# Editing a nanobody against a DUF4332 domain-containing protein

The target is a DUF4332 domain-containing protein from Pseudomonadota, and the sequence used may represent a single domain. The binder is a nanobody of 123 residues.

Target: MKTRPPYKLSENRPFVTEKEWTWIKLAALNEDTIADLSGEDLHTRIEGVIELGRCRNLTSIARLARLPGVGTLTAQWLVRGGIGDVDTLRATAAETVCAQVNTALGYPVWGDEVVRQIAVLQSKIGA

Starting nanobody: QVQLVESGGGLVQAGGSLRLSCAASGFTFRRAAMGWYRQAPGKEREFVAAISISTGNTYYADSVKGRFTISRDNAKNTVYLQMNSLKPEDTAVYYCAVWAASSSRRGDAEDYWGQGTQVTVSS

The predicted pose of the binder on its target:
């Protein structure tokens, strides 16, 4: 029997649909450049064809994915769990971050090992 | 009442060219993108190319870059797909699509599709 590797914060998964990506590319943007925008700026740049709340989520995901060792899957789950920026991540206890993500997903996907990884990440982004 | 009329499909030898057209009516020319998807038998519909009606910016699937060119004629409300260096793998039904801002205040785009035109590339 092979075992799965433990979850790592560096896990990636596409965070845009094909249609969303098409509009982002048509606006001459990419993952790096949307991380520099507010959700409102993204919404304006794509002429309002993606809903504003979704645009806020996309820019939050892209920005969180810039953190050291944080992949786009982790960034998506953080945003879904209400951890939408670096300040919120810094200010929320690692156990609470994982609990909020687990609640938002409906299953205990992040256990004690991920709690430790979040705490290490928080120490890297400072006080 | 968005209506899309596709034309230009047919049978062509590998290495040949075809030009697809999609004439659109019933929507504002602004705040829209138009483009092409294709579907081969037994496969899921896949993105081919898109163009912004307002800016003219384009985007292509990797499989068609350098071979296909999308363009627009704003006066005719029409987009074209010039397909060069065709391969048997390009054989599919090609669908014109429009992504336009909804009339609702939500700001979400709505999808509109044509009936499709067959492109068959023989080896």
């Amino acid at each position: 029997m092979k075992t799965r590797p433990p979850y790592k914060l560096s896990e990636n998964r596409p965070f845009v649909t094909e249609k969303e990506w098409t509009w982002i590319k048509l606006a001459a943007l990419n993952e790096d450049t949307i991380a520099d925008l507010s959700g409102e700026d993204l919404h304006t740049r794509i002429e309002g064809v993606i809903e504003l709340g979704r645009c806020r989520n996309l820019t939050s995901i892209a920005r969180l994915a810039r953190l050291p060792g944080v992949g786009t899957l982790t960034a998506q789950w953080l945003v879904r769990g209400g951890i939408g920026d670096v300040d919120t991540l810094r200010a929320t206890a690692a156990e609470t971050v994982c609990a909020q993500v687990n609640t938002a997903l409906g299953y205990p996907v992040w256990g004690d090992e991920v709690v430790r990884q979040i705490a290490v990440l928080q120490s890297k982004i400072g006080a | 009442q968005v209506q899309l009329v596709e034309s230009g499909g047919g049978l062509v030898q590998a290495g040949g060219s075809l030009r697809l057209s999609c004439a659109a009516s019933g929507f504002t020319f602004r705040r829209a993108a138009m483009g092409w998807y294709r579907q081969a038998p037994g496969k899921e519909r896949e993105f081919v190319a898109a163009i912004s009606i307002s800016t003219g910016n384009t985007y292509y699937a990797d499989s068609v870059k350098g071979r296909f060119t999308i363009s627009r004629d704003n006066a005719k409300n029409t987009v074209y797909l010039q397909m060069n260096s065709l391969k048997p793998e390009d054989t599919a039904v090609y669908y014109c699509a429009v992504w336009a801002a909804s009339s609702s205040r939500r700001g979400d785009a709505e999808d509109y599709w044509g009936q499709g035109t067959q492109v068959t590339v023989s080896s």

All structures and outcomes here are computed, and none rests on a binding measurement. Numbering is sequential along each chain, not by an antibody scheme.

The site comprises a helical surface bearing Lys19, Trp21, Thr22, Trp23, Lys25 and Leu26, and a loop containing Glu47, Gly48, Val49 and Glu51. The nanobody meets it with its binding loops, CDR1, CDR2 and CDR3. Below, edited residues belong to the binder and their contact partners to the target. Each design is compared with the baseline, the best design so far, which is initially the starting nanobody.

## Alanine 100 to arginine, alanine 101 to glutamine

In CDR3, Ala100 has no stable target contact and Ala101 only grazes Val49. The pair of edits is disfavored by the calculation and is dropped. Gln101 packs against Val49, but Arg100 finds no partner, so the longer polar side chains appear to offer little in this setting.

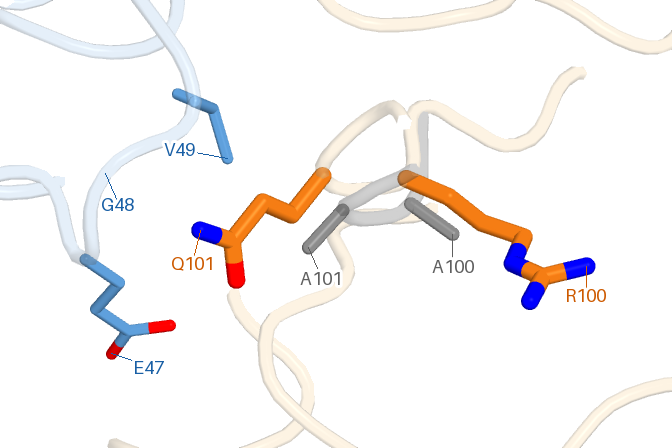
Alanine 100 to arginine and alanine 101 to glutamine near target Glu47, Gly48 and Val49, with old side chains gray, new ones orange and target residues blue. Here and below, any dashes link polar atoms that lie close in one sampled model; some don't hold up in repeat predictions, and the text doesn't count them.

## Alanine 33 to isoleucine, serine 102 to proline

Ala33 in CDR1 rests on Trp23, while Ser102 in CDR3 has no lasting contact. Predicted affinity is much lower, and the baseline stands. Ile33 extends its packing to Leu26 and Val49, and Pro102 brushes Gly48, but binder Arg31 loses its hydrogen bond to the Glu47 backbone. The added bulk or the rigid proline may fit this pose poorly.

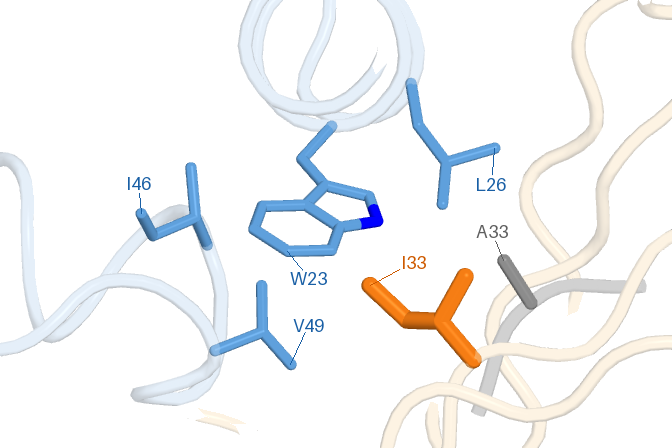
Alanine 33 to isoleucine, with target Trp23, Leu26, Ile46 and Val49.

## Alanine 32 to glycine, tyrosine 59 to leucine, arginine 106 to glutamate, aspartate 111 to asparagine

Tyr59 in CDR2 hydrogen-bonds to Trp21 and lies against Thr22 and Lys25, and Asp111 in CDR3 forms a salt bridge with Lys19. Ala32 and Arg106 lightly touch Trp23 and Glu51, respectively.

The modelled interface deteriorates sharply, and the edits are discarded. Leu59 packs on Lys25 and Leu26 without the hydrogen bond, and neutral Asn111 cannot keep the salt bridge. Gly32 makes only slight contacts and Glu106 no stable one. The lost polar interactions may contribute, but no edit is isolated.

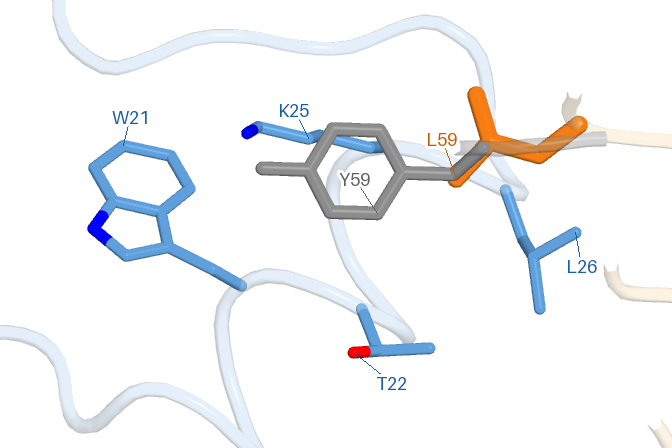
Tyrosine 59 to leucine, with target Trp21, Thr22, Lys25 and Leu26.

## Tyrosine 59 to glutamine, alanine 101 to leucine, glycine 107 to tyrosine, alanine 109 to threonine

Tyr59 sits against the target helix. In CDR3, Ala101 and Gly107 graze Val49, and Ala109 shares a backbone hydrogen bond with it. This design is expected to be a far weaker binder and is not kept. It has no reliable pose from which to read contacts, though enlarging several small residues around Val49 could crowd the loop.

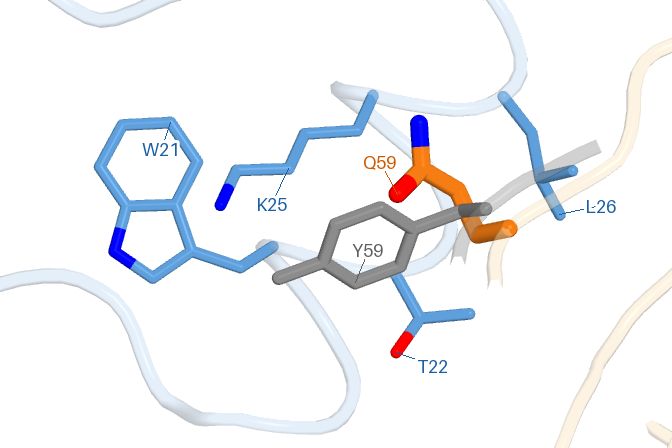
Tyrosine 59 to glutamine, with target Trp21, Thr22, Lys25 and Leu26.

## Threonine 58 to proline, arginine 106 to glutamate

Thr58 in CDR2 just reaches Leu26, and Arg106 just reaches Glu51. Predicted affinity is lower, so the baseline is unchanged. Pro58 retains the slight contact, Glu106 has no steady partner, and binder Ala101 settles against Val49. Repulsion between Glu106 and Glu51, or backbone strain from proline, could account for the decline.

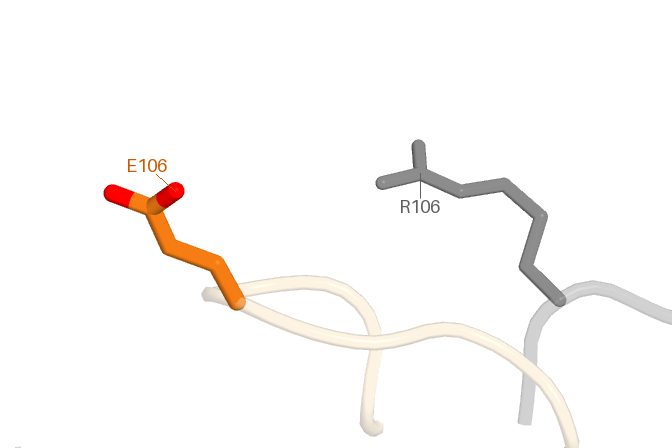
Arginine 106 to glutamate, with the old binder overlaid on the new pose and no target residue near enough to draw.

## Arginine 31 to tyrosine, threonine 55 to asparagine, glycine 107 to methionine, aspartate 108 to lysine

Arg31 in CDR1 hydrogen-bonds to the Glu47 backbone. The other contacts are marginal: Thr55 with Leu26 and Glu47, Gly107 with Val49, and Asp108 with Val49 and Glu51. The calculation strongly disfavors the set, which is dropped. The nanobody cannot be placed with confidence, so contacts do not explain the result.

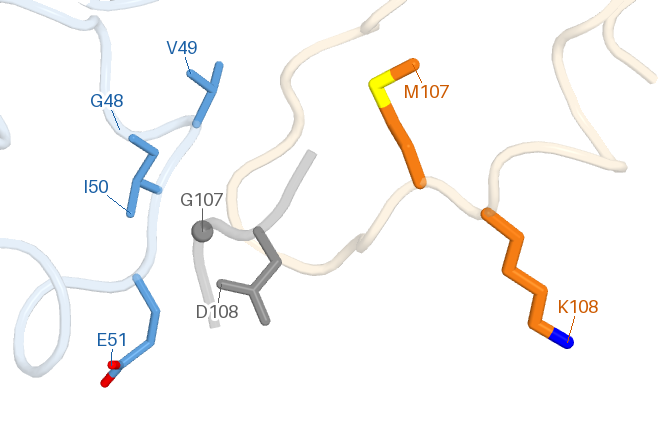
Glycine 107 to methionine and aspartate 108 to lysine, overlaid on the baseline pose near target Gly48, Val49, Ile50 and Glu51.

## Arginine 31 to serine, serine 52 to aspartate, glycine 107 to serine, aspartate 111 to asparagine

Arg31 and Asp111 supply the polar links to Glu47 and Lys19, while Ser52 in CDR2 skims Leu26 and Gly107 skims Val49. Expected affinity falls steeply, and none of the edits is retained. No dependable pose emerges. Weakening those links while placing a charge beside hydrophobic Leu26 is a plausible cause.

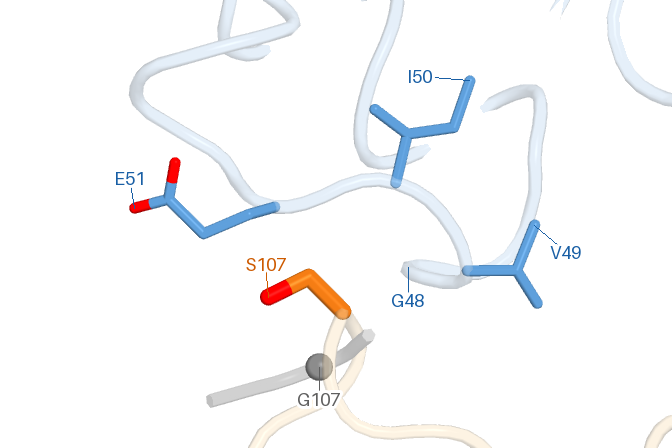
Glycine 107 to serine, overlaid on the baseline pose near target Gly48, Val49, Ile50 and Glu51.

## Alanine 33 to isoleucine, serine 52 to leucine, alanine 100 to arginine, alanine 101 to glutamine

Ala33 contacts Trp23, Ser52 and Ala101 lie at the fringes of Leu26 and Val49, and Ala100 has no partner. The design is favored by the calculation and becomes the baseline, carrying all four edits forward.

The pose shifts. Ile33 spans Trp23, Leu26 and Val49, Leu52 packs against Leu26, Gln101 rests on Gly48, and Arg100 grazes Val49. The binder gives up the Arg31 hydrogen bond, the Asp111 salt bridge and the contact of its Trp99 with Lys19. Better burial of the hydrophobic patch probably outweighs these losses. Only Leu52 has not appeared in a disfavored design, but it is never tested alone, and the gain may need the combination.

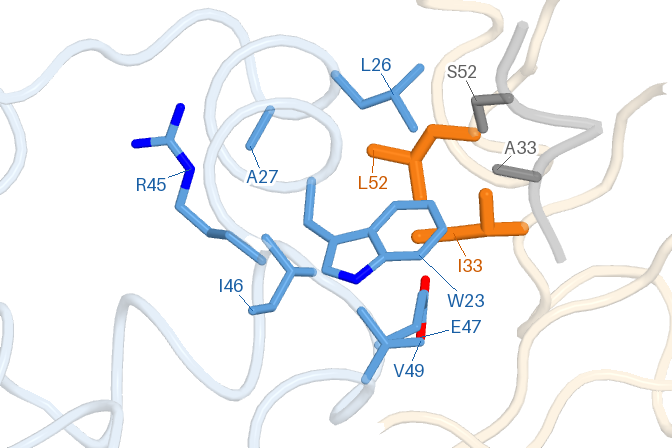
Alanine 33 to isoleucine and serine 52 to leucine, with target residues including Trp23, Leu26, Glu47 and Val49.

## Asparagine 57 to threonine, glycine 107 to lysine

Asn57 in CDR2 hydrogen-bonds to the Leu26 backbone, and Gly107 now lies at the edge of Glu51. A weaker binder is expected, and the pair is set aside. Thr57 packs on Leu26 but lacks the hydrogen bond, perhaps because its side chain is shorter. Lys107 gains no salt bridge with Glu51 to compensate.

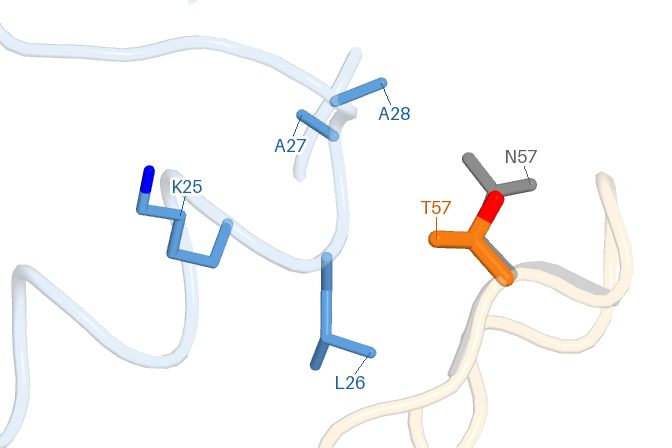
Asparagine 57 to threonine, with target Lys25, Leu26, Ala27 and Ala28.

## Serine 102 to proline, serine 103 to arginine

Neither CDR3 serine makes a lasting target contact. The modelled interface improves, and both edits enter the baseline.

Pro102 packs against Val49, while Arg103 remains without a partner. Elsewhere, binder Ile33, Arg105 and Asp108 gain packing on target Glu47, Glu51 and Lys19, respectively, and binder Ala109 loses its backbone hydrogen bond to Val49. Proline may hold CDR3 in a shape suited to the shifted pose. Its earlier appearance in a strongly disfavored design suggests that any benefit depends on context.

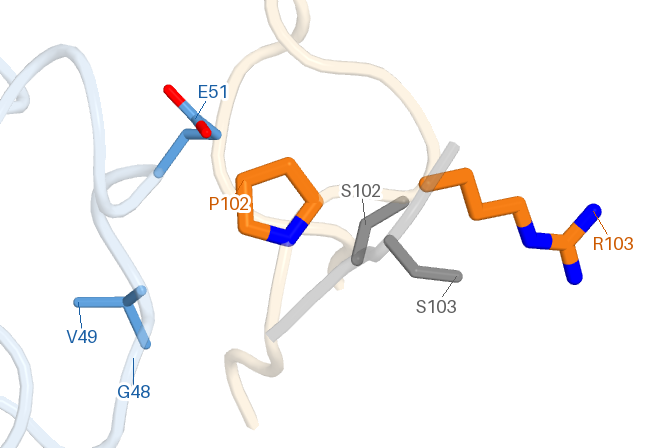
Serine 102 to proline and serine 103 to arginine, with target Gly48, Val49 and Glu51.

## Arginine 31 to tyrosine, proline 102 to lysine

Arg31 now packs on Glu47, and Pro102 on Val49. Predicted affinity drops, and the baseline is retained. Tyr31 preserves the Glu47 contact, but Lys102 has no stable partner. Binder Arg105 leaves Glu51, and binder Asp108 loses both its packing and its salt bridge with Lys19. These losses fit a role for proline in organizing CDR3, although removing the positive charge beside Glu47 may also matter.

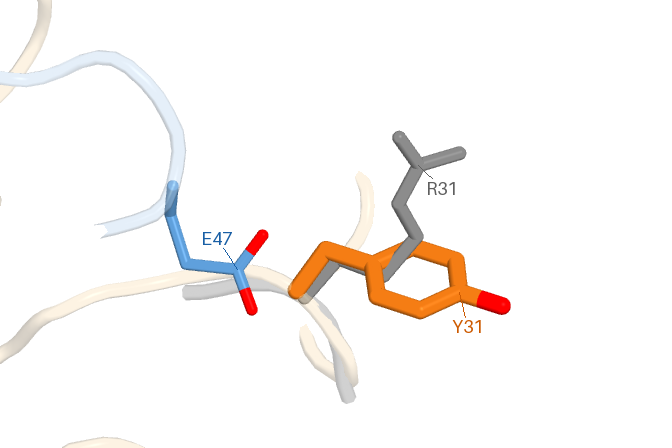
Arginine 31 to tyrosine, with target Glu47.

## Tyrosine 59 to threonine, arginine 105 to tyrosine

Tyr59 covers Thr22, Lys25 and Leu26, and Arg105 leans on Glu51. Predicted affinity is essentially unchanged, and the edits are not adopted.

Thr59 touches only Leu26, whereas Tyr105 reaches target Gly53 and Arg54 and hydrogen-bonds to target Asn57. The binder's own Asn57 gains packing on Leu26 as its Ala50 loses it, and Pro102 meets target Ile50. The new CDR3 contacts may offset reduced coverage of the helix, so Tyr59 appears replaceable in this setting.

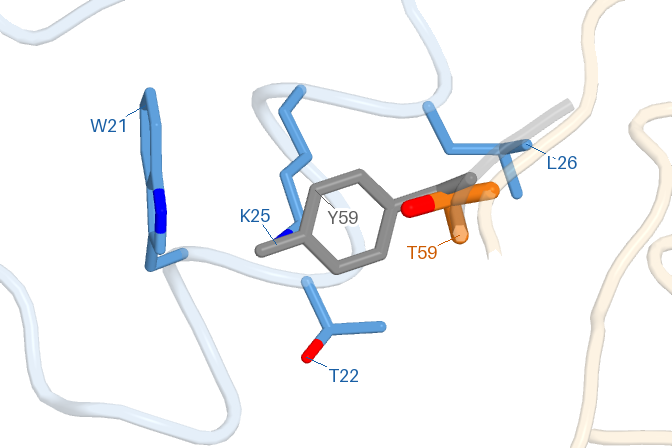
Tyrosine 59 to threonine, with target Trp21, Thr22, Lys25 and Leu26.

## Leucine 52 to phenylalanine, tyrosine 59 to methionine, arginine 105 to isoleucine, aspartate 108 to asparagine

Leu52 lies against Leu26 and Glu47, Tyr59 against the helix, and Arg105 against Glu51, while Asp108 pairs with Lys19. The design is heavily disfavored by the calculation and is discarded. Its pose is too uncertain to interpret, though a bulky ring at position 52 and loss of the salt bridge are possible causes.

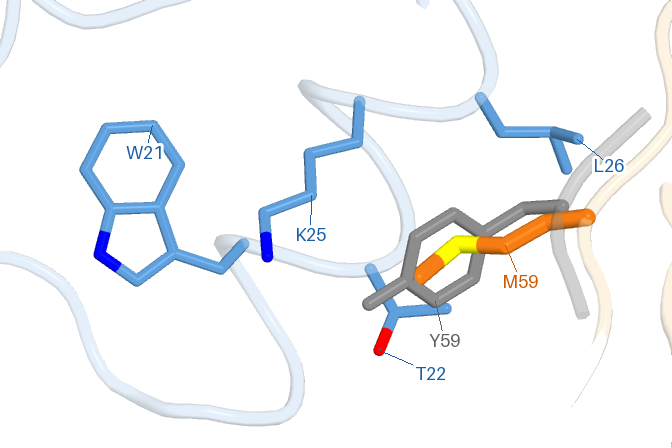
Tyrosine 59 to methionine, with target Trp21, Thr22, Lys25 and Leu26.

## Isoleucine 33 to tyrosine, arginine 100 to alanine

Ile33 contacts Trp23, Leu26, Glu47 and Val49, while Arg100 only skims Val49. The modelled interface deteriorates greatly, and the baseline holds.

Tyr33 keeps the hydrophobic partners and trades Glu47 for Ile46, hydrogen-bonding to its backbone. Ala100 has no steady contact. Binder Ala109 regains its hydrogen bond to Val49, but binder Ala50, Pro102 and Arg105 lose their packing. The larger ring may displace neighboring contacts, although the edit at position 100 could share the cost.

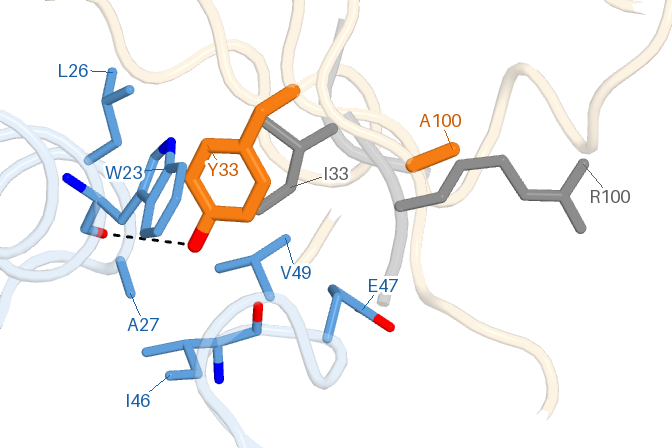
Isoleucine 33 to tyrosine and arginine 100 to alanine, with target residues including Trp23, Leu26, Ile46 and Val49.

## Isoleucine 33 to aspartate, alanine 50 to glutamine, tyrosine 59 to serine, alanine 109 to glycine

Ile33 occupies the hydrophobic patch, flanked by Ala50 on Leu26 and Ala109 on Trp23 and Val49, with Tyr59 along the helix. A much weaker binder is expected, and the edits are rejected. No credible pose is obtained. Burying charged and polar groups against this patch while trimming nearby packing is probably costly.

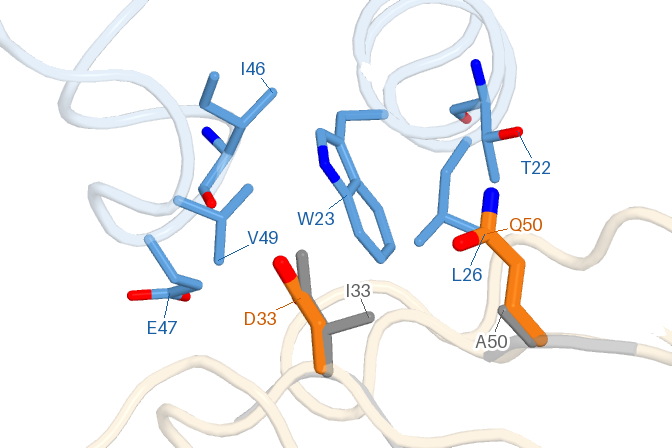
Isoleucine 33 to aspartate and alanine 50 to glutamine, overlaid on the baseline pose near target residues including Trp23, Leu26, Glu47 and Val49.

## The final design

The best design differs from the start by Ile33, Leu52, Arg100, Gln101, Pro102 and Arg103. Its predicted affinity is much higher than that of the starting nanobody, and its interface is modelled with confidence.

Final nanobody: QVQLVESGGGLVQAGGSLRLSCAASGFTFRRAIMGWYRQAPGKEREFVAAILISTGNTYYADSVKGRFTISRDNAKNTVYLQMNSLKPEDTAVYYCAVWRQPRSRRGDAEDYWGQGTQVTVSS

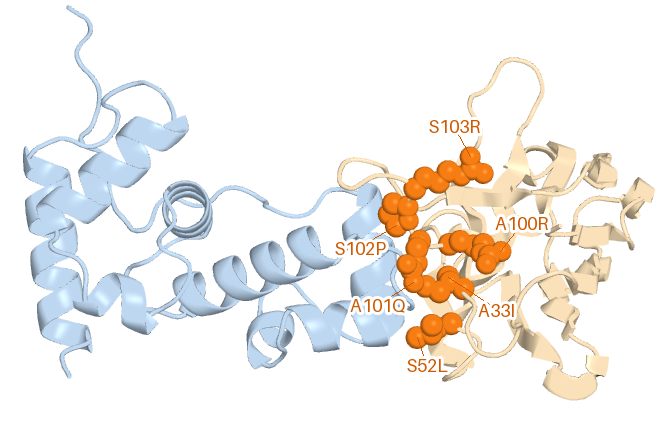
The whole final complex, with the target pale blue, the binder pale orange and side chains that differ from the start as orange spheres.

## What the target wants from a binder

The predictions favor close, nonpolar coverage of target Trp23, Leu26 and Val49. Medium aliphatic side chains at binder positions 33 and 52 provide it together, supported by small alanines at 50 and 109 and by Trp99 against Trp23. In this setting, proline is favored at binder position 102, against Val49, and Gln101 lies on Gly48.

Around this core, the favored binder has Asn57 hydrogen-bonding to the Leu26 backbone, acidic Asp108 pairing with Lys19, and Arg31 and Arg105 beside Glu47 and Glu51. Binder Tyr59 and framework Phe47 cover the helix around Thr22, although threonine at 59 is tolerated alongside tyrosine at 105.

The predictions disfavor designs with aromatic or acidic residues at 33 or 52, a replacement for Gly107, glutamate at 106, or loss of the acidic partner for Lys19. Every edit is tested in combination, so these preferences are inferences, and the same side chain can fare differently as its neighbors change.